# A minibinder against a HicB-like antitoxin domain

The starting design was an 85-residue minibinder that set two helices and their neighboring loops against a HicB-like antitoxin domain-containing protein from the Patescibacteria group.

Target sequence: MKRNVSLPVFIIKEQNYFVAYTPALDFAATGDSVESAKKSFSEAVNIFLDEIEEKGTLEEVLQEFGWQKINNTLKPPEVVSQTKETIKIPSFV

Starting design: MKKDESFVELMLRQGFELIESAENGGGNYTFQGFPISERTFQLLASSILRNLKILRLFLPDLDEDIIRQMDEAIERLRRALRRLQ

Co-folded model of the target and the binder:
Amino acid sequence: MKRNVSLPVFIIKEQNYFVAYTPALDFAATGDSVESAKKSFSEAVNIFLDEIEEKGTLEEVLQEFGWQKINNTLKPPEVVSQTKETIKIPSFV
Amino acid sequence: MKKDESFVELMLRQGFELIESAENGGGNYTFQGFPISERTFQLLASSILRNLKILRLFLPDLDEDIIRQMDEAIERLRRALRRLQ
């Protein structure tokens, strides 16, 4: 039985599709909508976590992704700040 | 993608799709029926490459044929990504 863990997930829109990405597992999935990208993301991540738990390698694998064991609990890398920075870029004209 | 596929099998299926797109697409990338940007290709391929490498090291009881496919995908993904750098 598993406890809930929140992962930082970014949804990026490109031309006609969406990318759901988490730095916590360096994992990305795509979809033709926000909903389908999130669904594909969630399904794959659940399969991944279920397999490494079943095989007994959960801690080793997650620690390779930067997770830390704190009070006997594995915690993902935390996003401590999200900002928008104004950056001057070259003109493309 | 619900067909009792392991995560490694999912990564291999998606990885070989990306590999074929990169090798056969003439500079145009596709994935799951969509044209994708070079940046999205790089993100997906890098994700799969890293996941395969980590699982190759830590996941026990991989059968020999899966190991061969993982090693092939790792090399071909690495090569496709090097062309973008």
């Amino acid at each position: 039985m598993k406890r809930n863990v929140s992962l930082p997930v970014f949804i990026i829109k490109e031309q006609n599709y969406f990318v759901a990405y988490t730095p916590a597992l360096d994992f990305a999935a795509t979809g033709d909508s926000v909903e389908s990208a999130k669904k594909s993301f969630s399904e794959a991540v659940n399969i991944f976590l279920d397999e490494i738990e079943e095989k007994g390698t959960l801690e080793e694998v997650l620690q390779e992704f930067g997770w830390q064991k704190i009070n006997n609990t594995l915690k993902p890398p935390e996003v401590v700040s999200q900002t928008k920075e104004t950056i001057k870029i070259p003109s493309f004209v | 993608m619900k067909k009792d596929e392991s995560f490694v099998e999912l990564m291999l299926r998606q990885g070989f799709e990306l590999i074929e797109s990169a090798e056969n697409g003439g500079g145009n990338y596709t994935f799951q029926g969509f044209p994708i940007s070079e940046r999205t290709f790089q993100l997906l391929a890098s994700s799969i490459l890293r996941n395969l490498k980590i699982l190759r090291l830590f996941l026990p009881d991989l059968d020999e044929d899966i190991i061969r496919q993982m090693d092939e995908a790792i090399e071909r993904l690495r090569r496709a990504l090097r062309r973008l750098q």

All structures and outcomes here are computed predictions, untested by experiment.

On the binder's first helix, F7, L10 and M11 met a hydrophobic patch formed by target F27, A44 and F48. The second helix ran from target Y17, across the strand carrying A28 and T30, to the helix bearing V61, E64 and F65. Each variant was built on the best design so far, called the parent sequence, and compared with it.

## The N-terminus and the surface around target Y17

The first variant was M1→V/F34→L. Binder M1 had rested on target E43, A44 and I47, and F34 on target D32. The pair was likely an improvement and became the parent sequence. V1 kept only target I47, L34 grazed target Y17, and hydrogen bonds from binder S37 and S47 to target E14 and A28 disappeared. These sparser contacts did not explain the gain, and neither substitution could be credited alone.

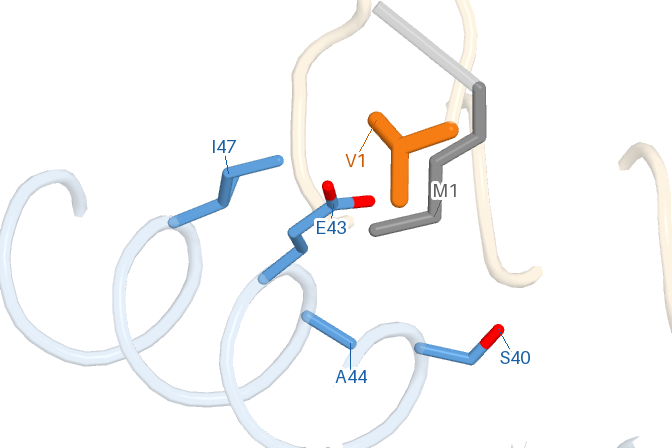
M1→V beside target S40, E43, A44 and I47, with the old side chain gray, the new one orange and target residues blue. The close-ups each come from a single predicted structure, whose polar contacts are dashed; a bond that most other predictions lack is treated as absent in the text.

Next, T40→Q was examined. Binder T40 had hydrogen-bonded to target E14 and Y17 in the starting design and lay against the tyrosine. Predicted binding was greatly diminished, and the binder could not be placed reliably. Glutamine may have been too long to reproduce the close fit of threonine.

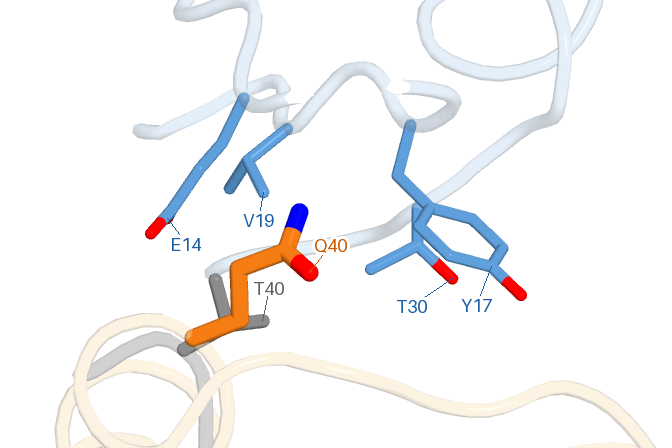
T40→Q among target E14, Y17, V19 and T30.

V8→T changed a first-helix residue that only brushed target E51. With it introduced, the predicted verdict was improvement, and it was kept. T8 hydrogen-bonded to target E51 through both backbone and side chain, while binder V1 and F31 picked up target E43 and T30, respectively. Threonine has nearly the shape of valine, so the benefit probably came from offering a hydroxyl to the carboxylate.

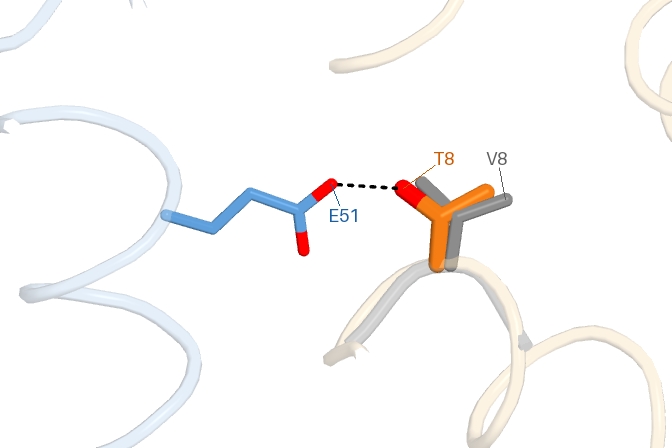
V8→T next to target E51.

## The flanking loops

E5→D/L59→W altered two binder loops, where E5 had scarcely reached target I47 and L59 had leaned on target E51 and K55. The pair was likely a large setback. D5 stayed peripheral, W59 added target I52 to the old contacts, and binder F31 left target T30. The indole may have been too bulky, although its effect was not isolated.

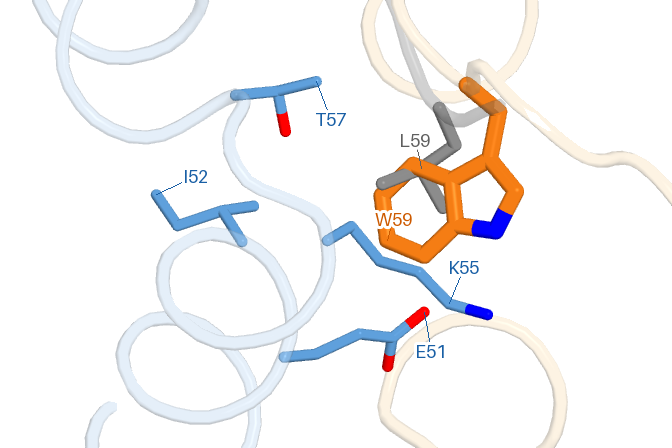
L59→W with target E51, I52, K55 and T57.

E5→R was then examined alone, replacing the same glutamate at the fringe of target I47. Modelled binding fell sharply. R5 made equally little contact, but binder V1 lost its hold on target E43 and I47. Reversing the charge may have unsettled the N-terminal loop, an indirect cost from a residue almost outside the interface.

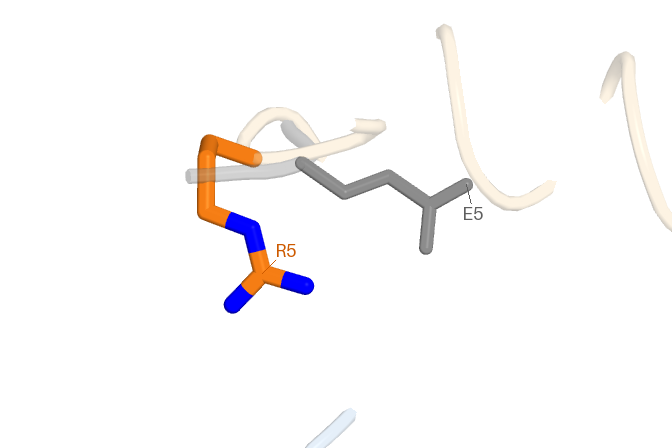
E5→R, with no target residue close enough to be drawn.

T8→I/S37→L removed two binder hydroxyls, which had bonded to target E51 and Y17, respectively. The computed verdict was severe impairment. I8 hardly met target E51, while L37 kept the backbone bond to target Y17 and reached Q15. New contacts elsewhere, including a salt bridge from binder R39 to target E14, apparently could not repay the lost hydrogen bonds.

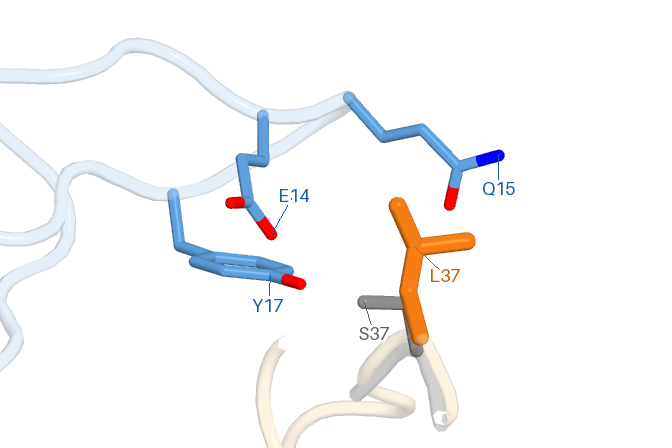
S37→L near target E14, Q15 and Y17.

## The faces of the two helices

L44→Y enlarged a second-helix residue that sat on target A28 and T30. It was likely a major setback, and no dependable binding arrangement emerged. The helix probably lay too close to the target strand here to accommodate a rigid aromatic ring.

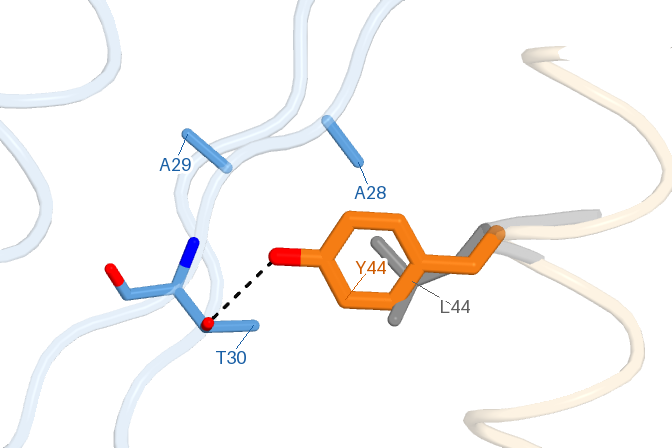
L44→Y over target A28, A29 and T30.

The next variant examined was F7→M/L59→K. Binder F7 had contacted target F27, A44, I47 and F48, and L59 had touched target E51 and K55. Expected binding was much diminished, leaving the binder's position uncertain. Either losing the ring from the hydrophobic patch or placing a positive charge beside target K55 could have been responsible.

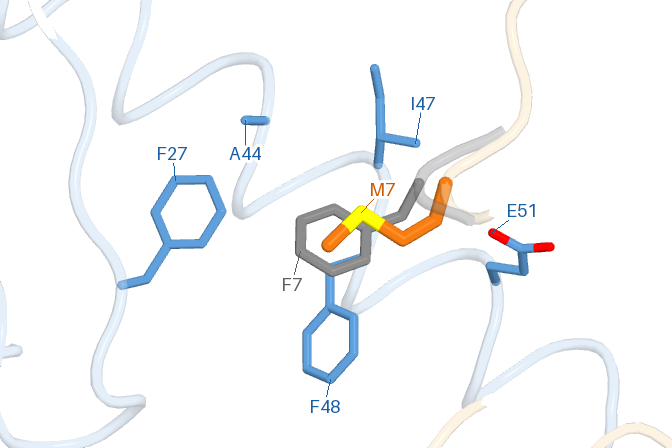
F7→M amid target F27, A44, I47, F48 and E51.

R50→M/F58→G changed two second-helix residues. R50 had formed a salt bridge with target D26, bonded to the E64 backbone and lain against F65, while F58 had covered target E60, V61 and E64. With both introduced, the prediction was severe impairment, with no trustworthy complex. The lost charge, the lost ring and glycine's weak helix preference were all plausible causes.

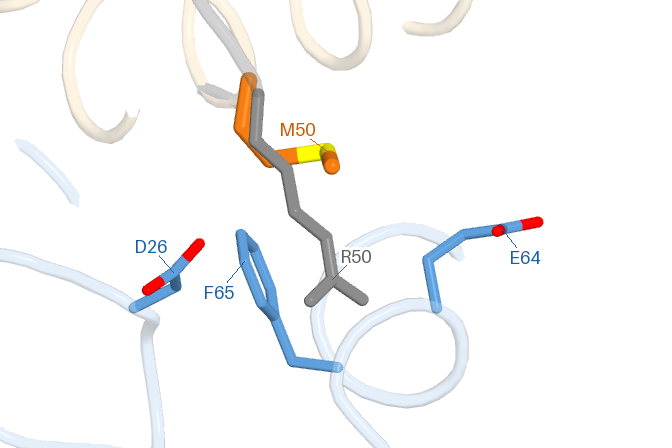
R50→M with target D26, E64 and F65.

L43→G removed the binder side chain that lay on target Y21 and A28. This was likely a large setback. G43 made no lasting contact, and binder F31 slipped off target T30. Glycine presumably left hydrophobic surface uncovered and may also have loosened the helix.

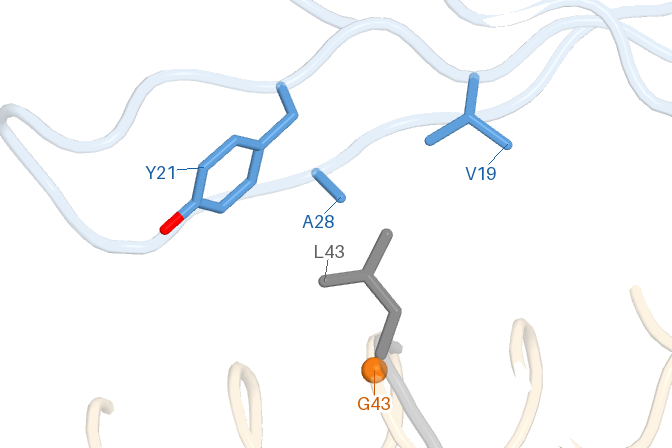
L43→G opposite target V19, Y21 and A28.

Farther along that helix, I54→V was examined, where isoleucine had touched target V61, E64 and F65. Predicted binding was enhanced, and V54 joined V1, T8 and L34 in the parent sequence. Valine kept the same partners, although binder F31 lost target T30. A smaller side chain may have fitted more easily, but the contacts offered no clear explanation.

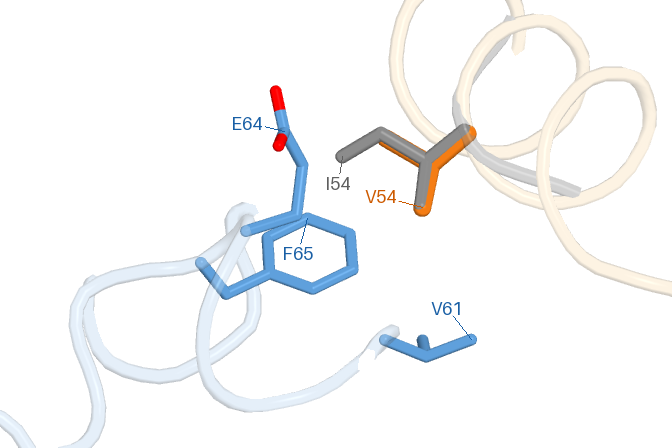
I54→V against target V61, E64 and F65.

## The patch around target F48 and E51

F7→V shrank the binder residue that spanned target F27, A44, I47 and F48. Once it was introduced, the modelled verdict was impairment. V7 touched target F48 and E51 and kept its backbone bond to E51, but no longer reached the rest of the patch. Binder T8 also lost its bonds to target E51, suggesting that the ring both filled the patch and positioned its neighbor.

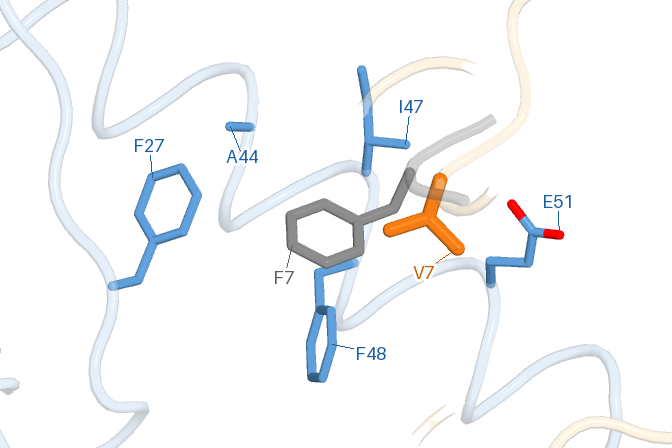
F7→V with target F27, A44, I47, F48 and E51.

F7→Q/L59→R replaced that same phenylalanine and the leucine beside target E51 and K55. The pair was likely a severe setback, and the binder found no reliable placement. A polar amide would be expected to suit the hydrophobic patch poorly, and arginine may have been repelled by target K55. Their contributions could not be separated.

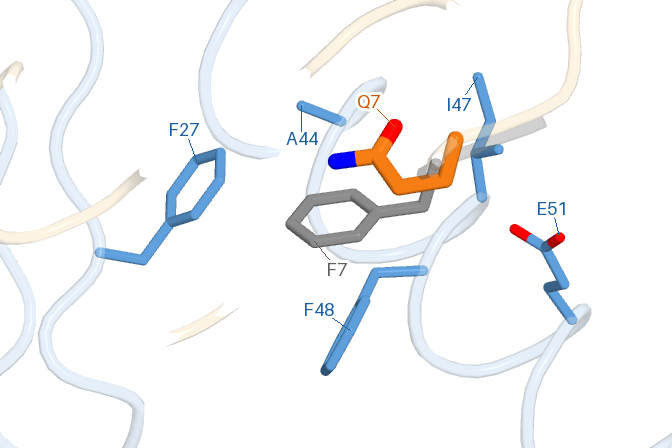
F7→Q facing target F27, A44, I47, F48 and E51.

T8→I/N28→D was examined next. Binder T8 had hydrogen-bonded to target E51, whereas the loop residue N28 had no persistent partner. Computed binding was strongly diminished. I8 merely skimmed target E51, D28 stayed unengaged, and binder F7 and L10 both lost target I47. Both variants containing I8 had now fared badly, consistent with a useful hydroxyl here, though each carried another substitution.

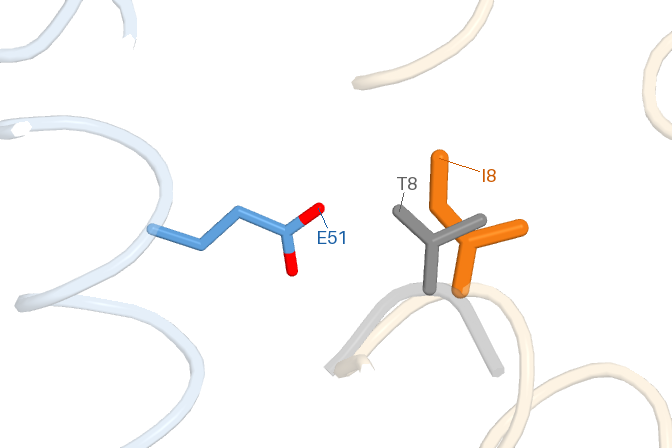
T8→I alongside target E51.

## The second helix and the interface edges

In P35→S/R50→V, binder P35 had only grazed target Y17, while R50 had engaged target D26, E64 and F65. The predicted verdict was heavy impairment. S35 remained marginal and binder L34 settled on target Y17, but V50 retained only target F65. Losing arginine's salt bridge and hydrogen bond seemed the likelier cause, although removing proline could also have loosened the loop.

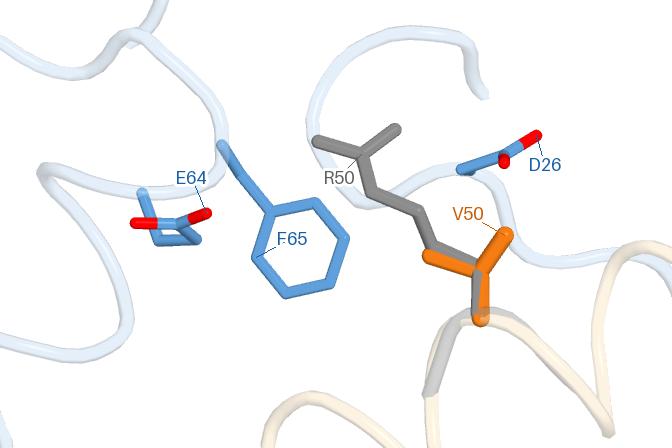
R50→V near target D26, E64 and F65.

V1→M/P60→D restored the original first residue and changed the loop after the second helix. V1 had rested on target E43 and I47, and P60 on target K55 and T57. The pair was likely a large setback. Neither new residue held a steady contact, and binder L10 and L59 lost target I47 and E51, respectively. Packing appeared to loosen at both sites.

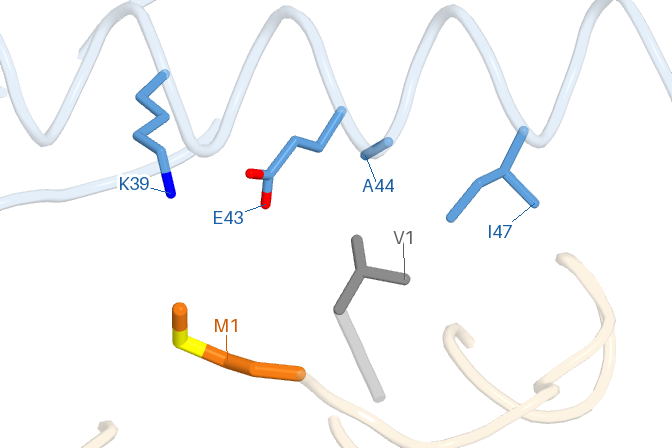
V1→M with target K39, E43, A44 and I47.

L43→N/L59→F was then examined. Binder L43 had covered target Y21 and A28, and L59 had met target E51 and K55. Predicted binding dropped steeply, and the complex could not be modelled with confidence. Asparagine, like glycine earlier, probably failed to supply nonpolar packing at position 43, though the larger ring at 59 may have contributed.

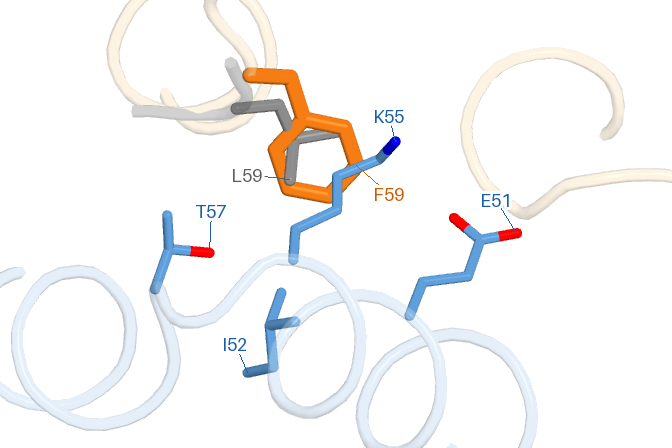
L59→F beside target E51, I52, K55 and T57.

R50→Y/P60→Q replaced the arginine paired with target D26 and the proline lying on target K55 and T57. With both introduced, the expected verdict was severe impairment. Y50 touched target D26 and F65 and still bonded to the E64 backbone, but could form no salt bridge. Q60 scarcely reached target K55. This suggested that charge mattered at position 50, although the lost proline contacts could also account for the result.

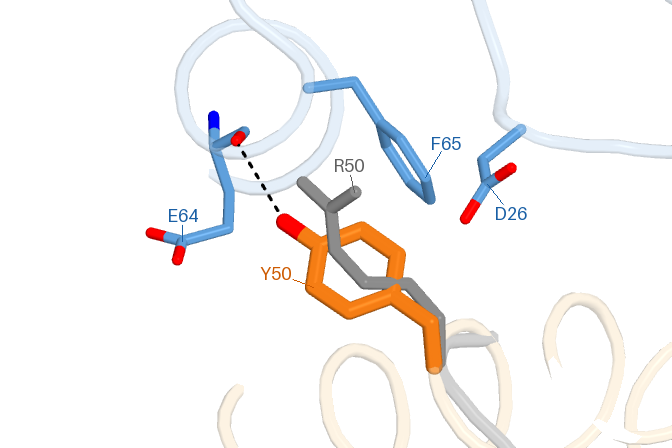
R50→Y among target D26, E64 and F65.

## The strand around target F27

Q14→W/N51→H changed one residue on each binder helix. Q14 had made no stable contact, and N51 had hydrogen-bonded to the backbone of target D26. The pair was likely an improvement and was kept. W14 lay on target F27 and A29, while H51 bonded to the backbone of target L25 and nestled against F27, F48 and F65. The rings probably buried more hydrophobic surface, outweighing the loss of a bond from binder S47 to target A28. Neither was tested alone.

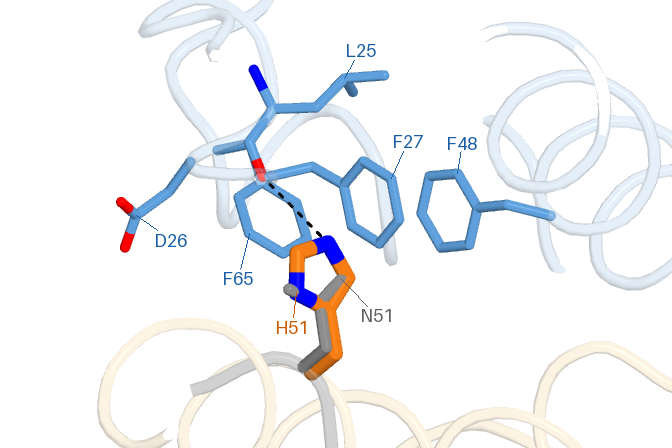
N51→H with target L25, D26, F27, F48 and F65.

## The whole interface

The best design carried M1→V/V8→T/Q14→W/F34→L/N51→H/I54→V. It was predicted to be far better than the starting design, with a confidently modelled interface.

Final design: VKKDESFTELMLRWGFELIESAENGGGNYTFQGLPISERTFQLLASSILRHLKVLRLFLPDLDEDIIRQMDEAIERLRRALRRLQ

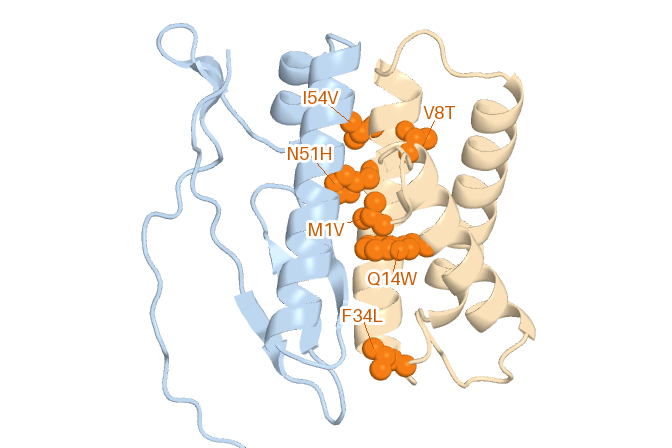
The whole final complex, with the target pale blue, the binder pale orange and side chains that differ from the start as orange spheres.

The predictions favored a binder that covered the hydrophobic surface around target F27, F48 and F65, using phenylalanine at binder position 7 and the pairing of tryptophan at 14 with histidine at 51. Aliphatic side chains suited the neighboring sites: leucines at 43 and 44 over the target strands, and a compact valine at 54.

Around that core, they favored well-matched polar groups, namely threonine at 8 for target E51, threonine at 40 for target Y17 and probably arginine at 50 for target D26. Support for R50, as for binder V1, L34, S37, F58, L59 and P60, came only from paired substitutions.

The predictions argued against shrinking binder F7, stripping the side chain from L43, enlarging T40 or L44, and reversing the charge of E5. Less certainly, they disfavored removing the hydroxyl at 8 or the charge at 50, and placing aromatic or basic residues at 59.